Biochemist: The target is a bacterial tetratricopeptide repeat protein: GLAKNNLCQYEEAIKDYDKAIEIDPNNRNAYYNRGLAKNNLGQYEEAIKDYDKAIELDPNYSKAYNNRGLAKNNLGQYEEAIKDYDKAIEIDPNYRNAYNNRGNAKNNLGQYQEALKDYKKALELDPNNDTARENIKNIQNQYGFR

The starting design is an 85-residue minibinder: SDDERLRRLIERSYRQLKAAVRRGRDTGELEVAISVTDRDRPYSQFNYEVALDEDFDVEDAERFIRRAMYNLRARGFRVVSVDVD

Computed backbone of the complex, before any changes:
């Protein structure tokens, strides 16, 4: 299931997770991974429903909050995405992708100073994050922030 | 040249990729995050969890990432970075 999900066979992966959920309706990981597959197919609203269930089953599942935020970001729901990234970061303050993703959502909202803070944190946690570095430069050059 | 850019992204990640596959044998999975842009949502990311069986190696991981990047390009996304864990 997971290997096929990751090789762009998302429809087959969803079927496998459907079966896993039938067998164990409390399988947090199956809901989460079905959400990942749905998001990769562009089914963002359906992915959010699966992430909702994963979070209900484990409210400290930082990955599920982060990926629900990504689905919301893909829908243009940037404020709601930021709330999810906030929670992911509260649970795991070293979750480098969540800082980058929150920065992206803030950047999409035009909140450049706040995005800059998040990108700088992402870069601190991963000095090889070229996207964060480039986004920092773009904000500083175009909008005059230091 | 998008293909050259994607190749350089993979090469930069190679040390991370080897370490992530090694750790993934302990956890049974590899995490991949691919950061993209497009016209409608200029800052976005797609996440993947790859199940590691006993035969899955670094070359399999590289092939997965390359396929994922090209599939995202086919959907109109521009790939800007790859992160593995």
């Amino acid at each position: 299931g997971l290997a096929k999900n990751n090789l762009c066979q998302y429809e087959e992966a969803i079927k496998d997770y459907d079966k896993a959920i039938e067998i164990d309706p409390n399988n947090r990981n199956a809901y989460y991974n079905r959400g990942l597959a749905k998001n990769n197919l562009g089914q963002y609203e359906e992915a959010i429903k699966d992430y909702d269930k994963a979070i209900e089953l484990d409210p400290n599942y930082s990955k599920a909050y982060n990926n629900r935020g990504l689905a919301k970001n893909n829908l243009g729901q940037y404020e709601e995405a930021i709330k999810d990234y906030d929670k992911a970061i509260e649970i795991d303050p070293n979750y480098r992708n969540a800082y980058n993703n929150r920065g992206n959502a803030k950047n999409n909202l035009g909140q450049y100073q706040e995005a800059l803070k998040d990108y700088k944190k992402a870069l601190e946690l991963d000095p090889n994050n070229d996207t964060a570095r480039e986004n920092i430069k773009n904000i500083q050059n175009q909008y005059g922030f230091r | 040249s998008d293909d050259e850019r994607l190749r350089r992204l993979i090469e930069r990640s190679y040390r991370q990729l080897k370490a992530a596959v090694r750790r993934g044998r302990d956890t049974g999975e590899l995490e991949v995050a691919i950061s993209v842009t497009d016209r409608d949502r200029p800052y976005s990311q797609f996440n993947y969890e790859v199940a590691l069986d006993e035969d899955f190696d670094v070359e399999d991981a590289e092939r997965f990432i390359r396929r994922a990047m090209y599939n995202l390009r086919a959907r109109g996304f521009r790939v800007v970075s790859v992160d593995v864990d």

Where do they meet?

Structural biologist: The binder's second strand lies along target helices rich in asparagine, including N40, N67, N74 and N108. The target's K63 and R96 offer positive charges, while its L7, L36 and L70 offer nonpolar surface. All structures and outcomes here come from computation, not experiment.

Biochemist: The starting design is our template. In its first strand, E31 forms a salt bridge with the target's K63. What does E31I do?

Structural biologist: It is predicted to diminish binding sharply, and the binder can no longer be placed reliably. Isoleucine can neither pair with a charge nor hydrogen-bond through its side chain, which may matter on this polar surface.

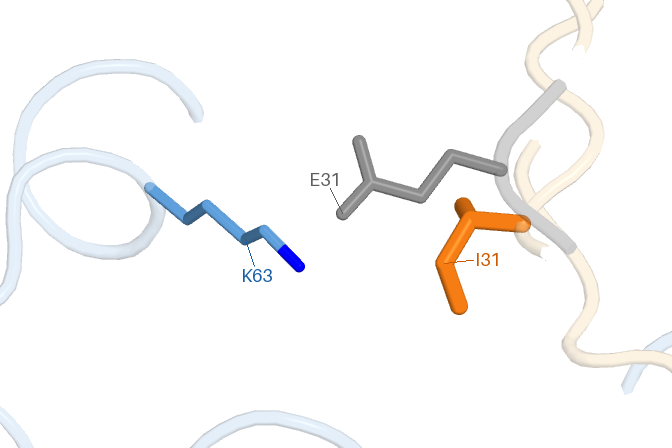
E31I is overlaid on the template's pose near the target's K63, with the old side chain gray, the new one orange and target residues blue. Throughout, dashed lines are the polar contacts of just the one model drawn; only those that persist from model to model count as bonds in the text.

Biochemist: The binder's E49, in the second strand, also pairs with K63, hydrogen-bonds to the target's Y32 and rests against L36. What about E49A?

Structural biologist: Computed binding goes down. Alanine only grazes the target's N33 and L36, and the binder moves, losing other links such as its S44 hydrogen bond to the target's N74. Binder E31 picks up Y32, but that apparently cannot replace a glutamate here.

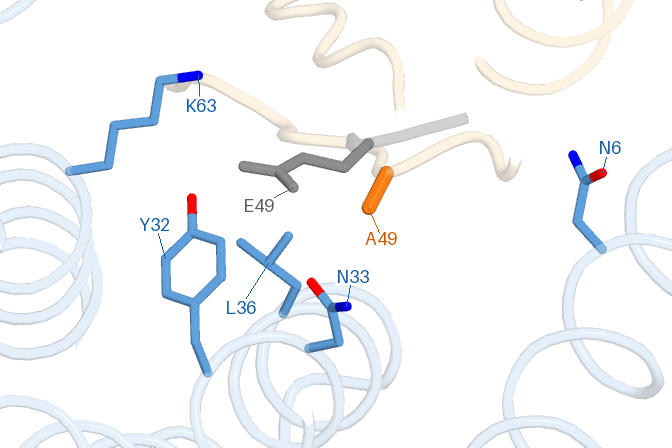
E49A is shown with target residues Y32, N33, L36 and K63.

Biochemist: And E49K, which reverses the charge facing K63?

Structural biologist: Predicted binding is much weaker, with no dependable arrangement of the complex. Alanine merely removes the attraction to K63, whereas lysine probably adds repulsion.

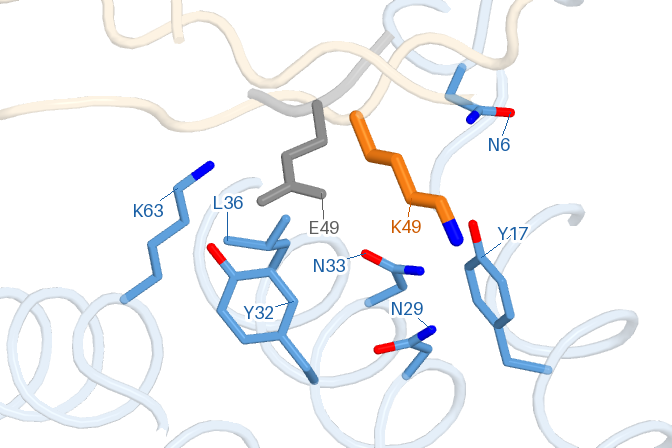
E49K is shown with the target's Y32, L36 and K63.

Biochemist: In the third strand, the binder's D83 forms a salt bridge with the target's R96 but sits near the like-charged D126. How does D83T fare?

Structural biologist: The swap is predicted to be deleterious. Threonine hydrogen-bonds to the target's T131, but the binder repositions and its N47 loses a backbone hydrogen bond to N40. Giving up R96 seems to cost more than escaping D126 gains.

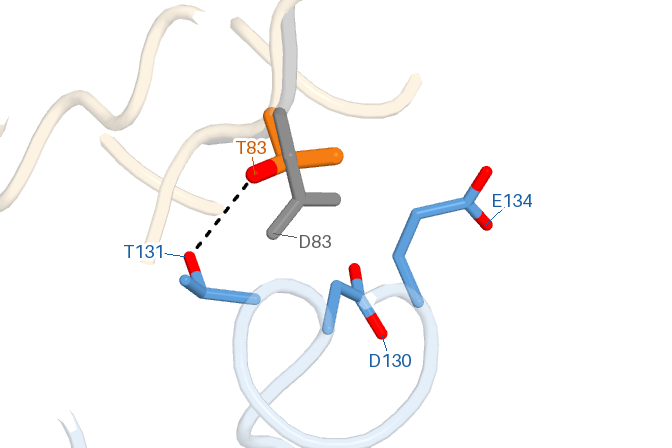
D83T is shown near the target's D130, T131 and E134, with the old binder overlaid on the new pose.

Biochemist: Back in the second strand, the binder's Y48 lies against the target's Y10 and N40. What happens with Y48S?

Structural biologist: It is predicted to boost binding, and this design becomes the template. Serine just brushes Y10, L36 and N40. Elsewhere, binder D85 meets the target's R96, and binder E31 loses its salt bridge. Perhaps the bulky ring hinders the strand's fit, though the contacts do not establish that.

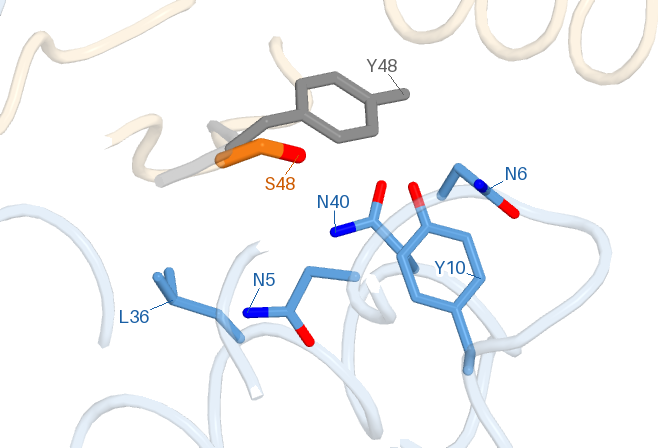
Y48S is shown with the target's Y10, L36 and N40.

Biochemist: With S48 in place, the binder's D83 still pairs with R96. What does D83H give?

Structural biologist: Computed binding drops steeply, and no trustworthy binding mode emerges. Histidine lacks the negative charge, and its ring may be hard to accommodate beside the arginine.

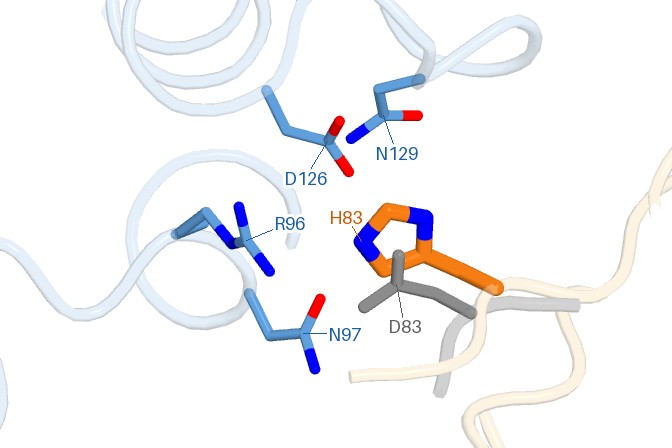
D83H is shown with target residues R96, N97, D126 and N129.

Biochemist: D83N keeps the shape of that aspartate without its charge. What follows?

Structural biologist: Predicted binding is weaker. Asparagine hydrogen-bonds to the target's N97 and touches T131, but the salt bridge is gone, and binder R23 now sits near the like-charged R96. Together, the swaps at 83 suggest that the negative charge is useful in these templates.

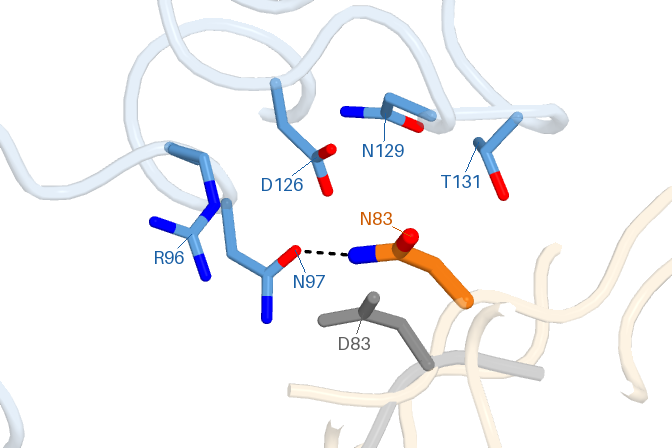
D83N is shown with the target's R96, N97, D126 and T131.

Biochemist: The binder's L72, in the second helix, has no consistent contact with the target. What about L72R?

Structural biologist: It is predicted to be strongly deleterious, leaving the binder's placement uncertain. No lost contact explains this. The leucine may support the binder's own core, where a charge would be poorly tolerated.

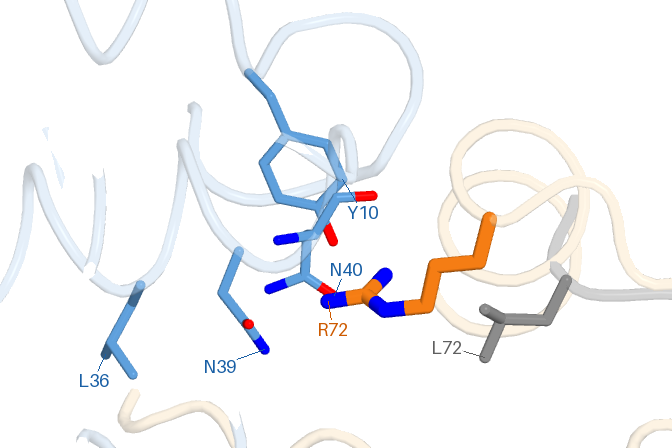
L72R is overlaid on the template's pose near the target's Y10, L36, N39 and N40.

Biochemist: Early in the second strand, the binder's P42 leans on the target's N108. How does P42R do?

Structural biologist: Computed binding goes up, so R42 joins S48 in the template. Arginine still lies against N108. Binder R75 gains a hydrogen bond to the target's Y44, and binder E31 recovers K63, while binder F64 leaves N6 and D83 leaves R96. Arginine forms no salt bridge itself, so the benefit may come from freeing the backbone of proline's constraint.

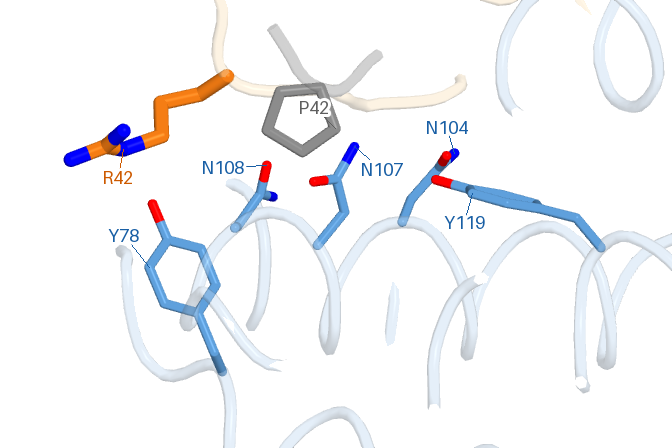
P42R is shown with the target's Y78, N104, N107 and N108.

Biochemist: Along that strand, the binder's Q45 touches the target's L70 and hydrogen-bonds to N97 and N101. What does Q45L do?

Structural biologist: Predicted binding is far weaker. Leucine contacts L70 and N101, and its backbone bonds to N74, but the binder settles differently and its E29 and E31 both lose K63. Glutamine's amide probably holds the strand in position against the asparagines, which a nonpolar tip cannot do.

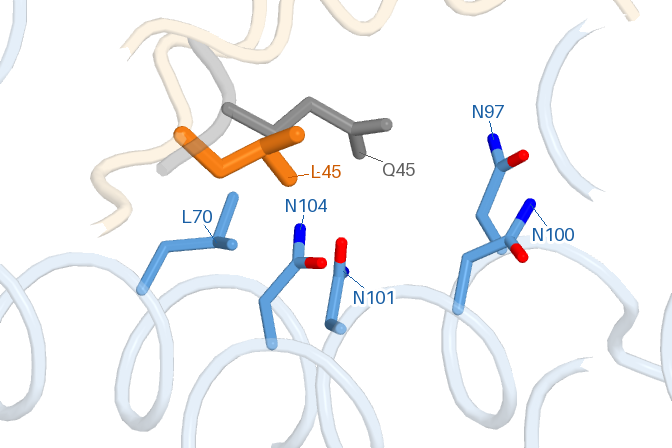
Q45L is shown with the target's L70, N97 and N101.

Biochemist: The binder's S48 only skims the target's Y10 and N40. And S48D?

Structural biologist: The swap is predicted to be neutral, so serine stays. Aspartate touches Y10 and hydrogen-bonds to it, but the cost of stripping water from a charge may cancel that gain. Either small polar residue seems acceptable.

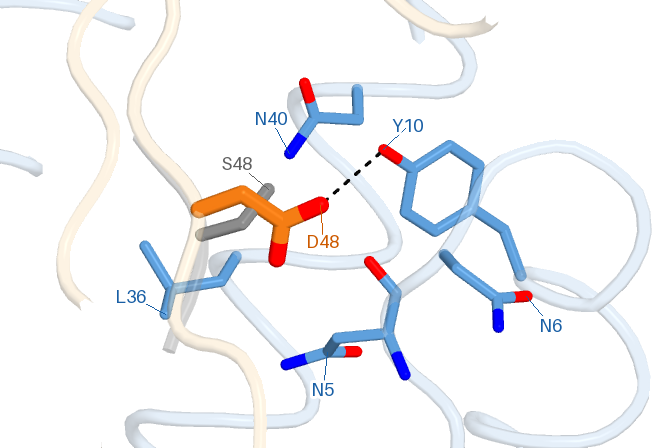
S48D is shown with the target's Y10, L36 and N40.

Biochemist: In the second helix, the binder's N71 makes glancing contact with the target's N6 and L7. What about N71S?

Structural biologist: Computed binding is essentially unchanged, and the template keeps N71. Serine has no lasting contact with the target, which suggests that the original one contributes little.

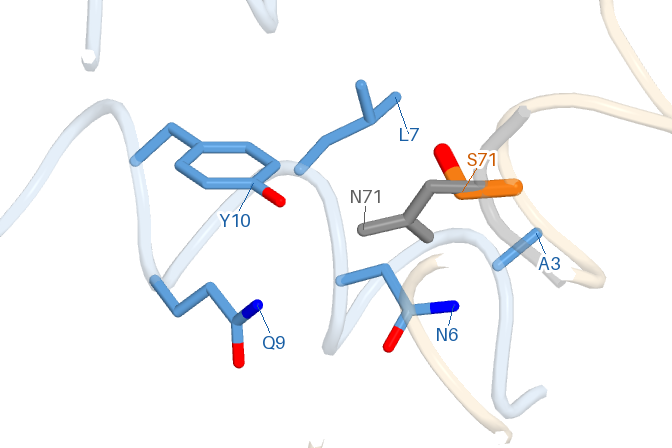
N71S is shown with the target's N6, L7, Q9 and Y10.

Biochemist: In the same helix, the binder's F64 now has no regular partner on the target. What happens with F64E?

Structural biologist: It is predicted to be beneficial, and E64 enters the template. Glutamate rests against the target's L7, as do binder S48 and I65. Binder E31 trades K63 for a hydrogen bond to the target's Y95, and binder R75 loses Y44. Plausibly, glutamate's methylenes meet the leucine while its charge stays in water.

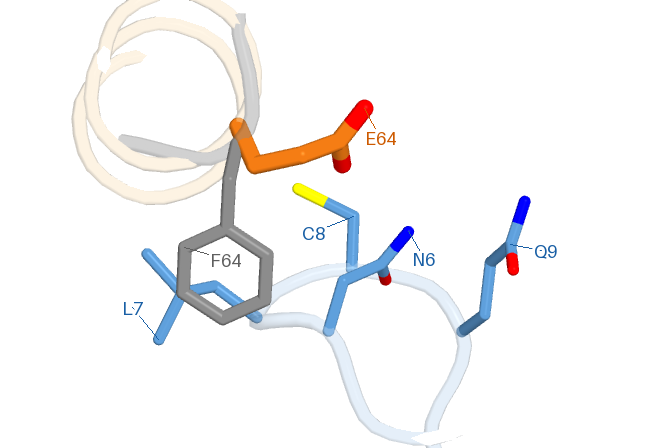
F64E is shown with the target's N6, L7, C8 and Q9.

Biochemist: The binder's Y43, in the second strand, lies against the target's N104 and N107, and its backbone hydrogen-bonds to N73 and N108. How does Y43I fare?

Structural biologist: Predicted binding holds about level, so tyrosine remains. Isoleucine keeps all those contacts. The hydrogen bonds belong to the backbone, and the packing apparently needs no aromatic ring.

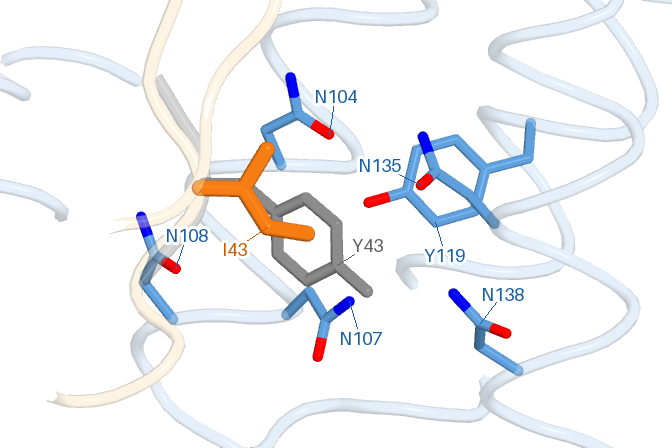
Y43I is shown with the target's N104, N107 and N108.

Biochemist: The binder's E64 sits against the target's L7. What does E64L do?

Structural biologist: It is predicted to diminish binding, and the template keeps glutamate. Leucine finds no stable contact and binder I65 loses L7, although binder E31 returns from Y95 to K63. Neither phenylalanine nor leucine engages L7 in this setting, so this probably exposed position seems to prefer a polar tip.

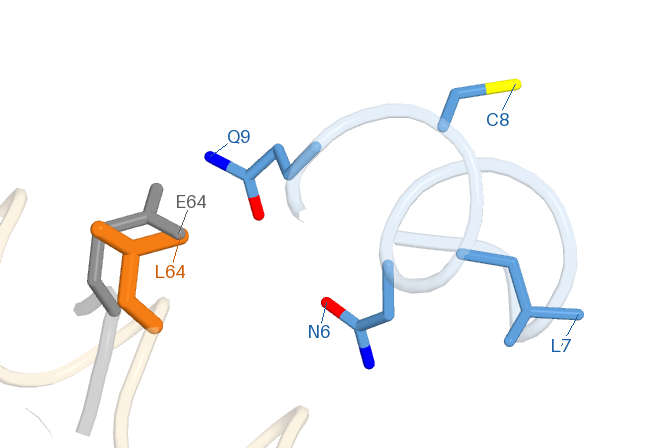
E64L is shown with the target's N6, L7, C8 and Q9.

Biochemist: The binder's F77, in a loop, makes no persistent target contact. What about F77Y?

Structural biologist: Computed binding hardly moves, and the swap is not kept. Tyrosine only brushes the target's Y44, so the added hydroxyl seems to offer little.

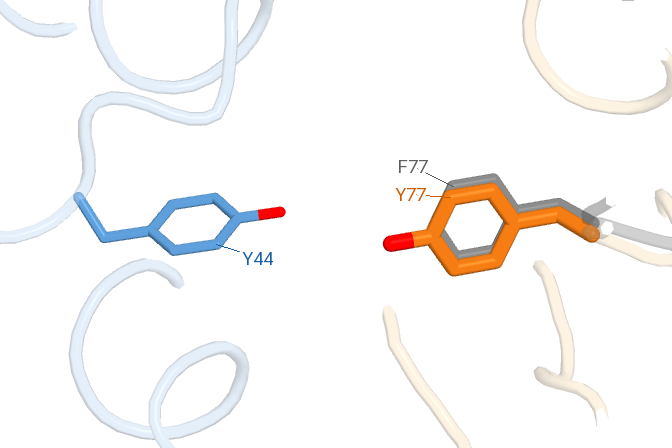
F77Y is shown with the target's Y44.

Biochemist: Which design is best overall?

Structural biologist: The one combining Y48S, P42R and F64E. Its predicted binding is much stronger than the starting design's, and its interface is modelled with confidence. Its sequence is: SDDERLRRLIERSYRQLKAAVRRGRDTGELEVAISVTDRDRRYSQFNSEVALDEDFDVEDAEREIRRAMYNLRARGFRVVSVDVD

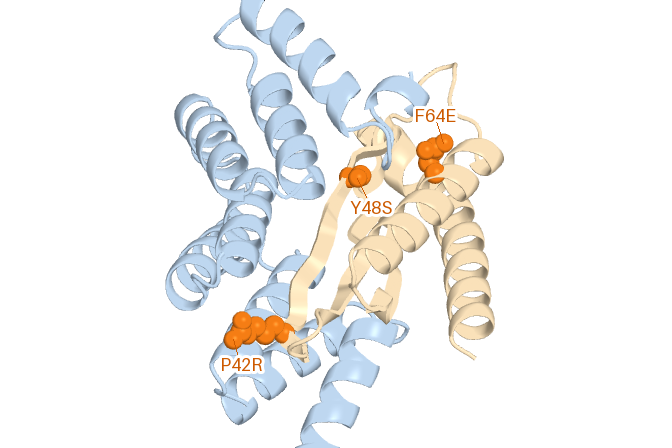
The final complex shows the target in pale blue, the binder in pale orange and the side chains changed from the start as orange spheres.

Biochemist: So what does this target want from a binder?

Structural biologist: The predictions favor a strand that hydrogen-bonds to the target's asparagines, through the backbone at binder positions 43 and 47 and through S44, Q45 and N47. They favor glutamine at 45 and glutamate at 49, facing the target's K63 and Y32. Binder position 31 does better with glutamate than isoleucine, even though its partner varies. An acid near the target's R96 also looks useful, supplied first by binder D83 and finally by D85.

Around that strand's main contacts, the models prefer a small polar residue at binder position 48, arginine over proline at 42, and glutamate at 64 beside the target's L7. Positions 43, 71 and 77 tolerate the swaps tried. The predictions argue against nonpolar replacements at 31, 45, 49 or 64, a positive charge at 49, removing the acid at 83, and putting arginine in place of L72.